A phenylalanine in a loop, flanked by helices rich in charged side chains, marks this site on a PucR C-terminal helix-turn-helix domain-containing protein from Mycobacteriaceae. All structures and binding outcomes described here are computational estimates, and none has been measured.

Target sequence: MALEAPEQRDSNVRVFDDSMLGIAAVSAPEVTRKLSEITLGPFNALPSDERLILSETFAVWLDHNGSISEAAAALFCHPNTVRNRLRRIEEHTGRSLTAPRELAELCLAFEIAKRTAS

Starting minibinder sequence: GAAEKEKIARKLRREIRKITKLLRKIKNSPELKELFEKAKKINQDADAVIDAYDIAVDNPGNPDIPSPTVEQLREALEIAKTMVPEMTAAIAAV

This is the structural model for those sequences.
């Protein structure tokens, strides 16, 4: 295992609580990038603006503990819109949001994609 | 054709995101309550059109999943594009 833990990043203690996935992404970037690409799969073939609206919907849904109605309120859209977008994420990634391990993989993959797309 | 619909859809998704951000800015402004409700309805209608389009693209050839027409997409886009400067001007005036 590489010991390239960033010496210049010892000031990132505060980041731990809201970026555990970010810490993983920077610790093994080639592996985590590949895992994200495998996990998202055909989702990455969607147009960039479409990927953005789906990933934003997913992030808001997570922020509201998986509540469709609260995510819809935060996005100012109908709950069916949120439902449809989450279903499309499942269809394009082949992963289920009700399967805990698959949900965990999606959470990591989207976080890695967000951090590497900058 | 299909390329034209996709071009309009990309523009409409961008306008939806702009309106969403502006709605977030005014959601607690009693002075702008009527504008908030108008813009929210417009945003919800635009989201419904984009969802119908995206779902139809995912299910080509399925007669139970009709795609919006070019006209429906253009109308949604025009309404959304008009809403953004109206909201921006109203926020600046408050």
């Amino acid at each position: 295992m590489a010991l390239e833990a960033p010496e210049q990043r010892d000031s990132n203690v505060r980041v731990f609580d809201d970026s555990m996935l970010g810490i993983a992404a920077v610790s093994a970037p080639e592996v985590t990038r590949k895992l994200s690409e495998i996990t998202l799969g055909p989702f990455n073939a969607l147009p960039s603006d479409e990927r953005l609206i789906l990933s934003e919907t997913f992030a808001v849904w997570l922020d509201h503990n998986g509540s469709i109605s609260e995510a819809a309120a935060a996005l100012f859209c109908h709950p069916n819109t949120v439902r449809n977008r989450l279903r499309r994420i499942e269809e394009h990634t082949g992963r289920s949001l009700t399967a805990p391990r698959e949900l965990a993989e999606l959470c990591l993959a989207f976080e890695i994609a967000k951090r590497t797309a900058s | 054709g299909a390329a034209e619909k996709e071009k309009i859809a990309r523009k409409l998704r961008r306008e939806i995101r702009k309106i969403t951000k502006l709605l977030r800015k005014i959601k607690n402004s009693p002075e702008l309550k009527e504008l908030f409700e108008k813009a929210k309805k417009i945003n919800q209608d635009a989201d419904a059109v984009i969802d119908a389009y995206d779902i139809a693209v995912d299910n080509p050839g399925n007669p139970d999943i009709p795609s919006p027409t070019v006209e429906q997409l253009r109308e949604a886009l025009e309404i959304a594009k008009t809403m953004v400067p109206e909201m921006t001007a109203a926020i600046a005036a408050v």

Initially, binder helices 1 and 2 surround that residue, Phe76. Helix 1 also meets the target's acidic Asp49 and Glu50, while aspartates on helix 2 face its Arg85 and Arg88. Each trial modifies the template, the best design so far, and replacements carry forward only where stated. All replacements are in the binder.

Trial 1 combines Thr20Ala and Asp51Asn, and predicted binding is much weaker. Alanine only grazes target Phe76, against which threonine rests. Asparagine gives up a hydrogen bond to target Thr81 and a salt bridge to Arg85, bonding to Asn84 instead. Either replacement could be responsible.

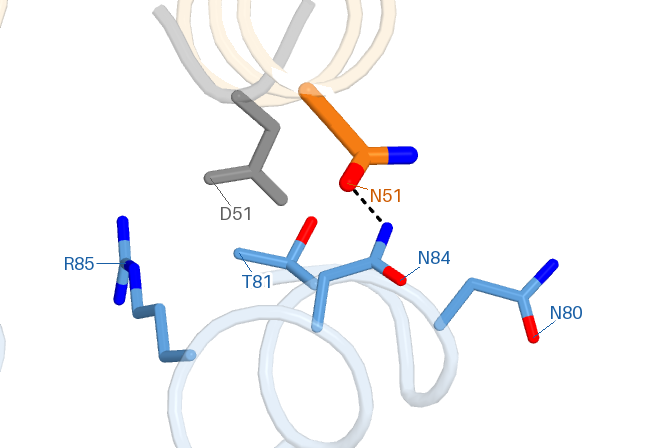
Asp51Asn, with the old side chain gray, the new one orange, and target Thr81, Asn84 and Arg85 blue. These views use one predicted model apiece and draw its polar contacts as dashes; the description keeps to bonds found in a majority of the models.

In trial 2, Gln44Glu with Asp58Ala is expected to reduce affinity greatly. Position 44 touches target Cys77 either way. Alanine, however, loses the aspartate's salt bridge to target Arg88 and hydrogen bond to His92, making it the likelier cause.

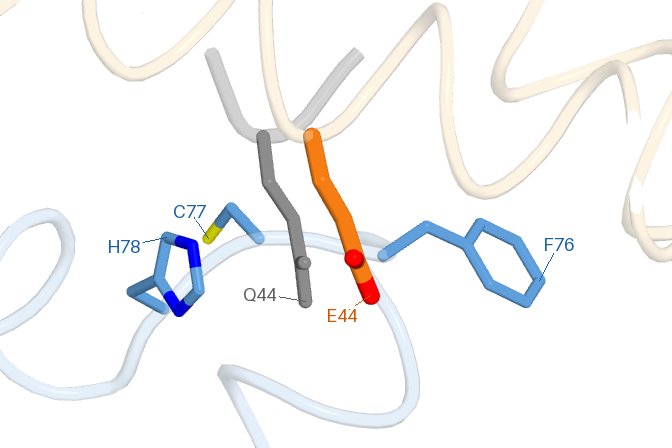
Gln44Glu beside target Phe76, Cys77 and His78.

Trial 3 introduces Thr20Ile and Met87Leu and ranks higher. Isoleucine reaches target Leu75 as well as Phe76, plausibly suiting this nonpolar patch better than threonine. Position 87, on helix 3, has no lasting target contact before or after, and binder Asp51 trades its bonds with target Thr81 and Arg85 for one with Asn84. Both replacements enter the template.

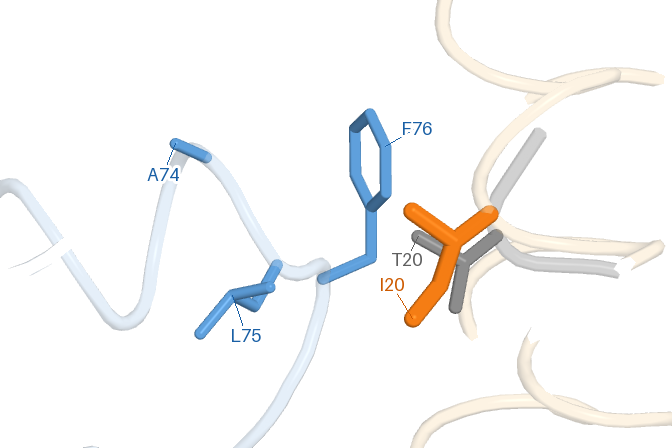
Thr20Ile beside target Ala74, Leu75 and Phe76.

Ala9Lys and Asp54Tyr, in trial 4, are predicted to weaken binding. Lysine adds a salt bridge to target Asp49, and tyrosine hydrogen-bonds to the same residue but cannot pair by charge with Arg88. Binder Arg13 also loses its bridge to target Glu50, so the larger side chains may disturb a neighbor.

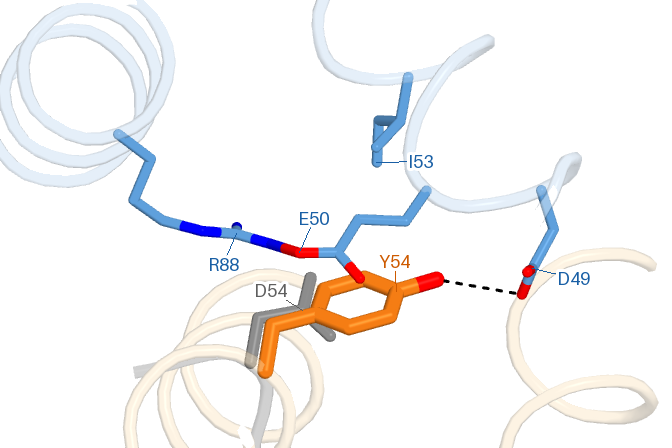
Asp54Tyr among target Asp49, Glu50, Ile53 and Arg88.

Trial 5, Ile20Leu with Leu23Ile, leaves predicted binding essentially unchanged. Both helix 1 positions still lie against target Phe76, and position 20 keeps its contact with target Leu75. The patch seems to accept either branched shape.

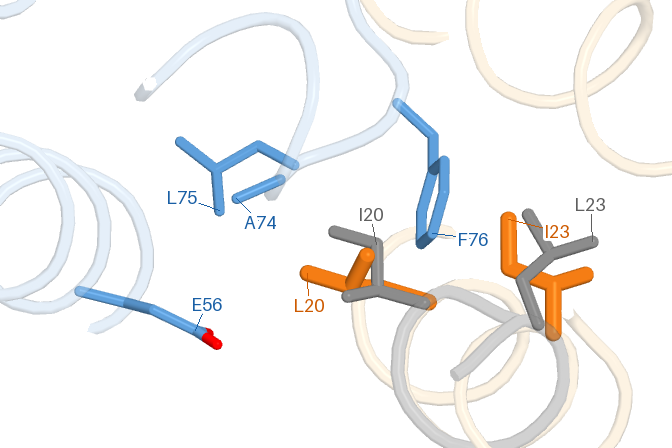
Ile20Leu and Leu23Ile near target Leu75 and Phe76.

With Arg17Asn and Lys40Phe, trial 6 ranks far lower. In the template, the arginine forms a salt bridge with target Glu56 and the lysine lies against Phe76. The variant cannot be placed reliably on the target, so no new contacts are available to explain the result.

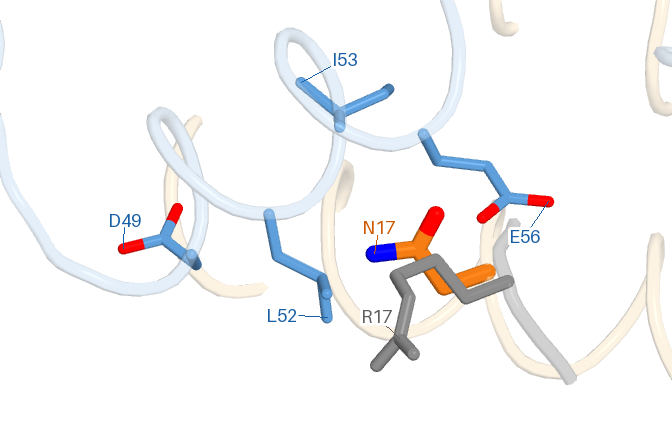
Arg17Asn with target Asp49, Leu52, Ile53 and Glu56.

Trial 7 pairs Lys40Glu with Asp58Ala and is predicted to weaken binding sharply. Glutamate maintains contact with target Phe76, while alanine again forfeits Arg88 and His92. The recurrence points toward binder Asp58, although the charge reversal at position 40 may contribute.

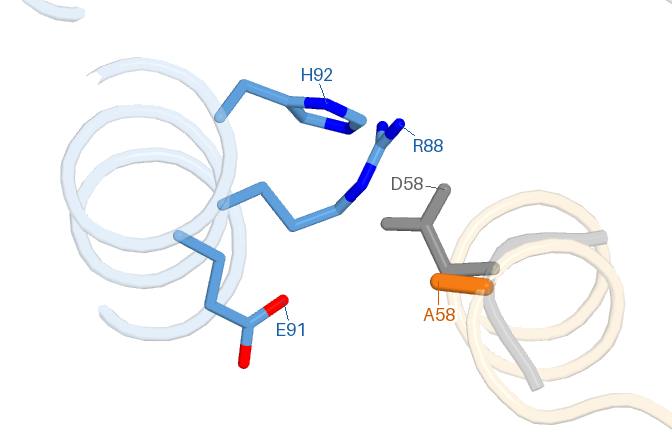
Asp58Ala opposite target Arg88, Glu91 and His92.

In trial 8, Arg10Ser and Asp54Ser are expected to enhance affinity. Binder Ser10 holds target Asp49 through a hydrogen bond in place of a salt bridge. Binder Ser54 gives up the bridge to target Arg88 but hydrogen-bonds to Glu50, where aspartate puts two negative charges together. Relief of that repulsion may outweigh the lost bridges. Both serines are carried forward.

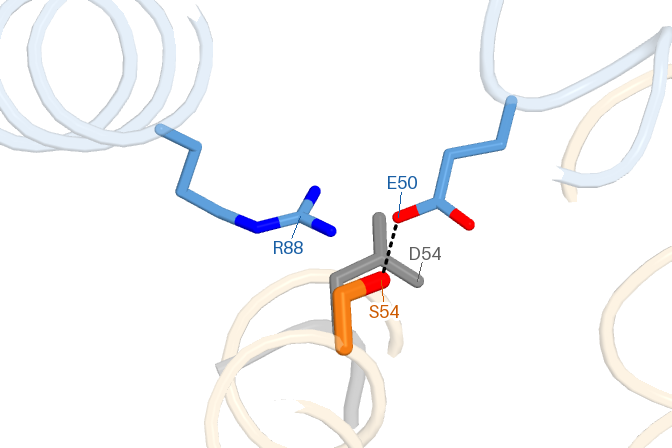
Asp54Ser with target Glu50 and Arg88.

Trial 9 makes Leu23Gln and Arg24Met and ranks about level with the template. Both new side chains still touch target Phe76, now joined by binder Lys27. The salt bridge from position 24 to target Glu56 disappears, suggesting that it is dispensable or compensated.

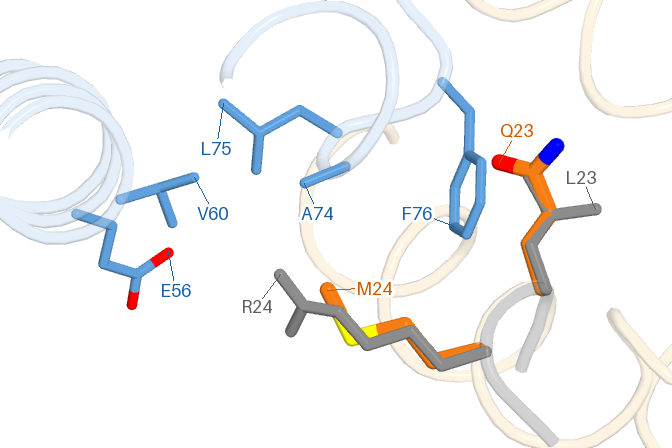
Leu23Gln and Arg24Met near target Glu56, Leu75 and Phe76.

For Arg13Gln with Lys40Glu, in trial 10, predicted binding is weaker. Glutamine keeps contact with target Asp49 but loses Ile53 and Glu50, including the salt bridge. Glutamate only brushes target Phe76. Thinner packing at both patches could explain the decline.

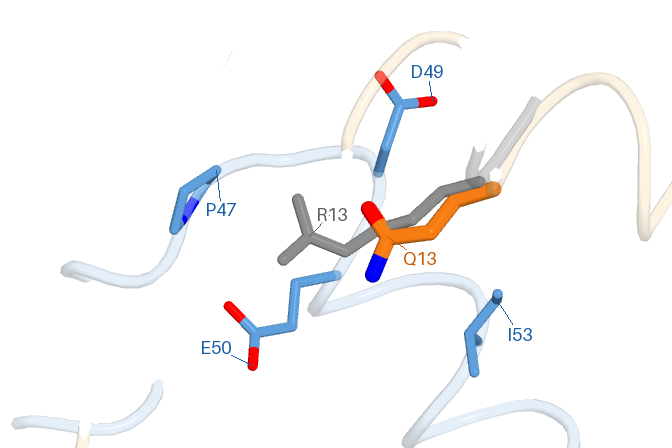
Arg13Gln beside target Asp49, Glu50 and Ile53.

Trial 11 introduces Arg13Tyr and Asp47Trp, which are expected to reduce affinity substantially. Tyrosine loses target Glu50. Tryptophan reaches target Ile53, Cys77 and the Leu75 backbone, but sacrifices the salt bridge to Arg85. Binder Arg17 also leaves target Leu52 and Ile53, suggesting that the added bulk disrupts existing packing.

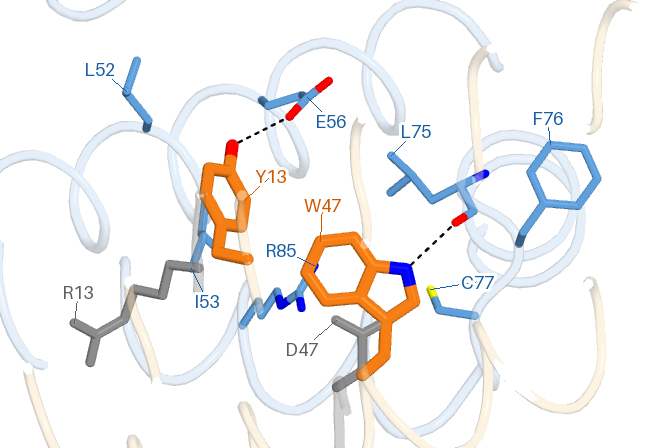
Arg13Tyr and Asp47Trp among target Leu52, Ile53, Leu75, Cys77 and Arg85.

Glu6Gln and Asp47Thr, in trial 12, have little effect on predicted affinity. Position 6 remains at the fringe, by target Pro47. Threonine preserves contact with target Thr81 without bridging to Arg85, so a negative charge appears unnecessary at position 47.

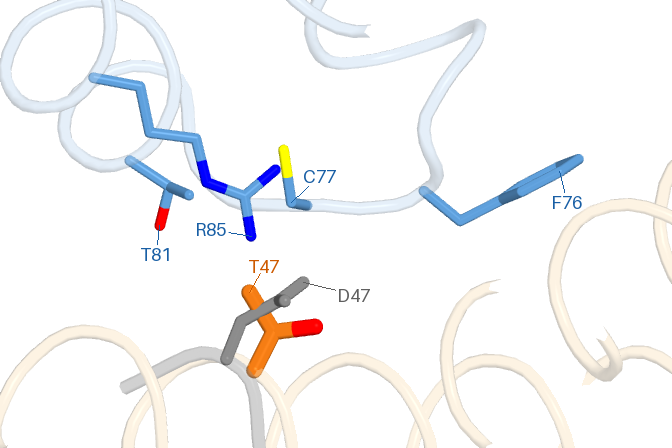
Asp47Thr near target Cys77, Thr81 and Arg85.

Trial 13, Ala9Met with Arg13Phe, ranks about the same as the template. Methionine finds no stable partner on the target. Phenylalanine covers target Asp49, Glu50 and Ile53 as arginine does, though without a salt bridge, and binder Ile16 gains contact with target Ile53. Packing may therefore matter more than charge at position 13.

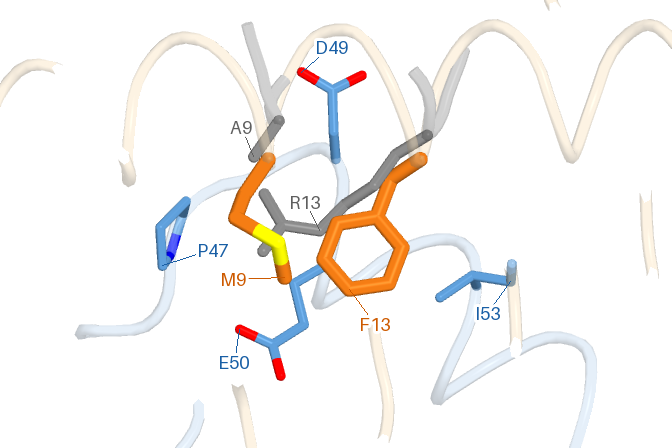
Ala9Met and Arg13Phe with target Pro47, Asp49, Glu50 and Ile53.

In trial 14, Ser10Lys and Asp47Ser leave expected affinity roughly where it is. Lysine rests against target Asp49 instead of hydrogen-bonding to it, and the new serine only skims Cys77, Thr81 and Arg85. New hydrogen bonds from binder Asn43 to the backbone of target Leu75 and Phe76 may offset these losses.

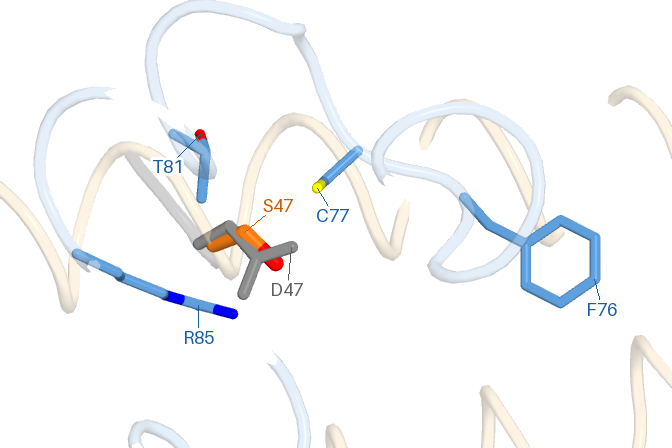
Asp47Ser beside target Phe76, Cys77, Thr81 and Arg85.

Trial 15 combines Arg24Met and Asp51Asn and ranks lower. Methionine stays on target Phe76 and asparagine touches Asn84, but the salt bridges to Glu56 and Arg85 are gone. Because Arg24Met is tolerated in trial 9 and Asp51Asn also accompanies the decline in trial 1, suspicion falls mainly on position 51.

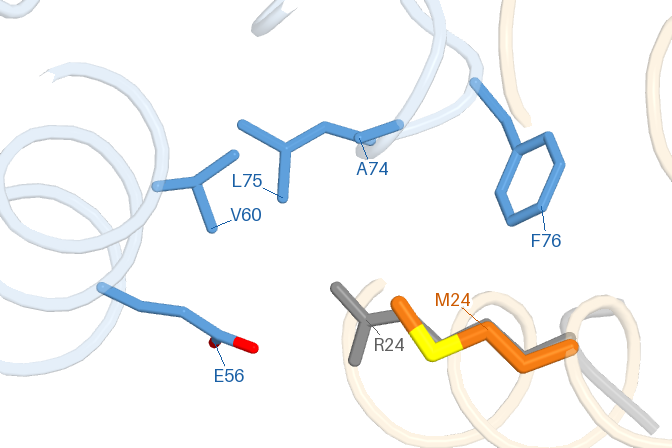
Arg24Met near target Glu56, Val60 and Phe76.

With Glu6Asn and Asp58Pro, in trial 16, predicted binding is far weaker. Position 6 loses only a marginal contact with target Pro47. Proline removes the links to target Arg88 and His92 and, lacking a backbone amide hydrogen, may also distort helix 2.

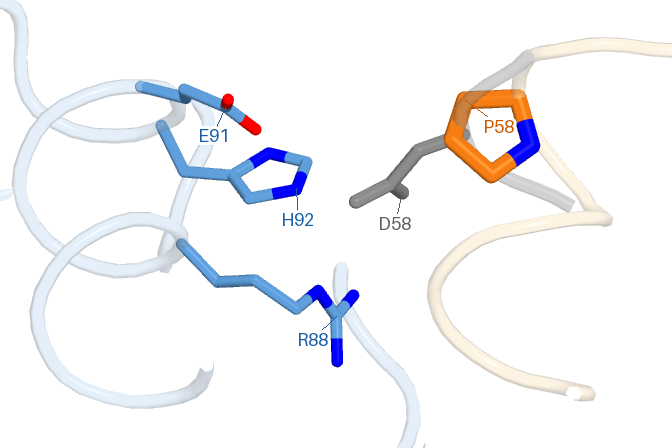
Asp58Pro opposite target Arg88, Glu91 and His92.

Trial 17 makes Phe36Val and Ser54Lys, which are predicted to weaken binding greatly. The shorter valine no longer reaches target Phe76. Lysine forms a salt bridge with target Glu50 but brings its positive charge close to Arg88. Lost aromatic packing and new repulsion could both contribute.

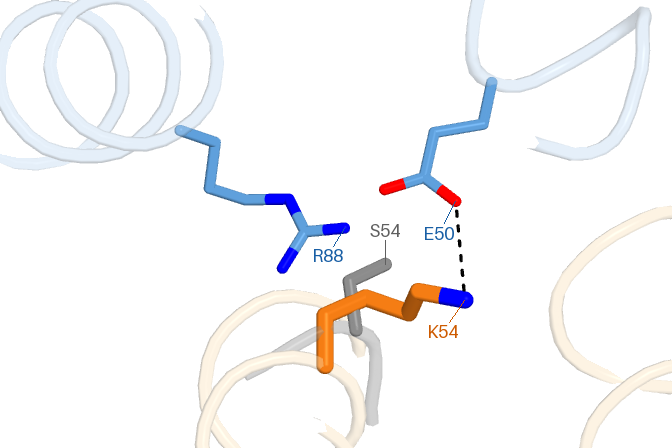
Ser54Lys with target Glu50 and Arg88.

In trial 18, Asp47Asn and Ala48Val are predicted to strengthen binding. Asparagine exchanges the salt bridge to target Arg85 for a hydrogen bond and touches Cys77 as well as Thr81, while valine just reaches His78. Binder Asn43 gains hydrogen bonds to the backbone of target Leu75 and Phe76. The pair may seat helix 2 better against the loop, although the same backbone bonds bring no net gain in trial 14. Both replacements are kept.

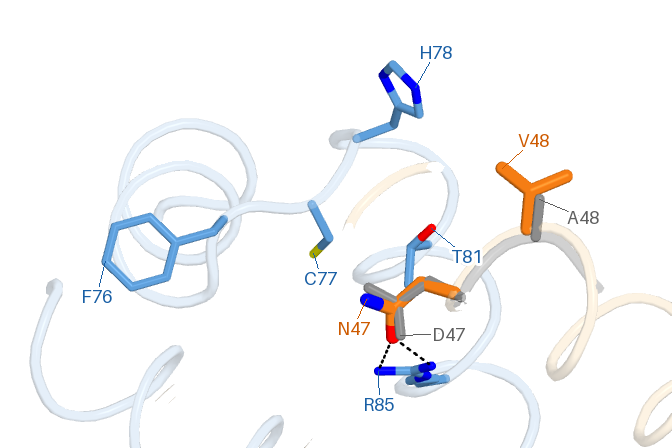
Asp47Asn and Ala48Val near target Cys77, His78, Thr81 and Arg85.

The design from trial 18 is the best overall, carrying Arg10Ser, Thr20Ile, Asp47Asn, Ala48Val, Asp54Ser and Met87Leu. It ranks far above the starting design, and its interface is predicted with confidence.

Final sequence: GAAEKEKIASKLRREIRKIIKLLRKIKNSPELKELFEKAKKINQDANVVIDAYSIAVDNPGNPDIPSPTVEQLREALEIAKTMVPELTAAIAAV

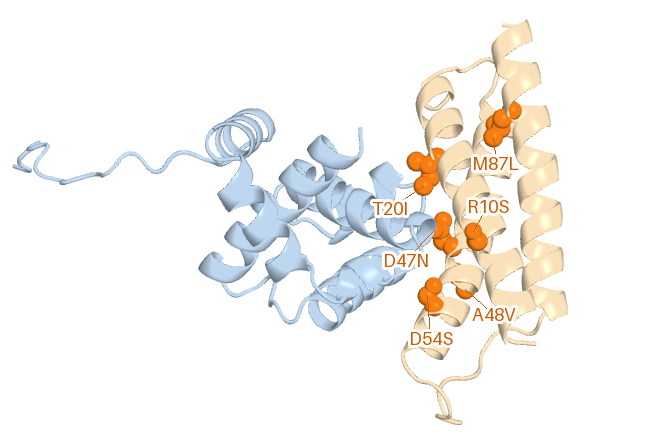
The final complex, with the target pale blue, the binder pale orange, and side chains that differ from the start as orange spheres.

The predictions favor a binder that encloses target Phe76 with sizable side chains, here Ile20, Leu23, Arg24 and Phe36. Leucine also serves at position 20, and positions 23 and 24 tolerate some variety. At the target's acidic patch, they favor arginine or phenylalanine at binder position 13, spanning target Asp49, Glu50 and Ile53, and a small, neutral hydrogen-bonding residue at position 54. Along helix 2, they favor a compact polar residue at position 47, best as asparagine alongside Val48, with binder Asp51 facing target Arg85 and binder Asp58 engaging target Arg88 and His92.

Because the replacements come in pairs, these preferences remain inferences. The most consistent warning is against removing binder Asp58. Lower-ranking designs also advise against shrinking position 20 or 36, neutralizing Asp51, or placing large side chains at positions 47 and 54.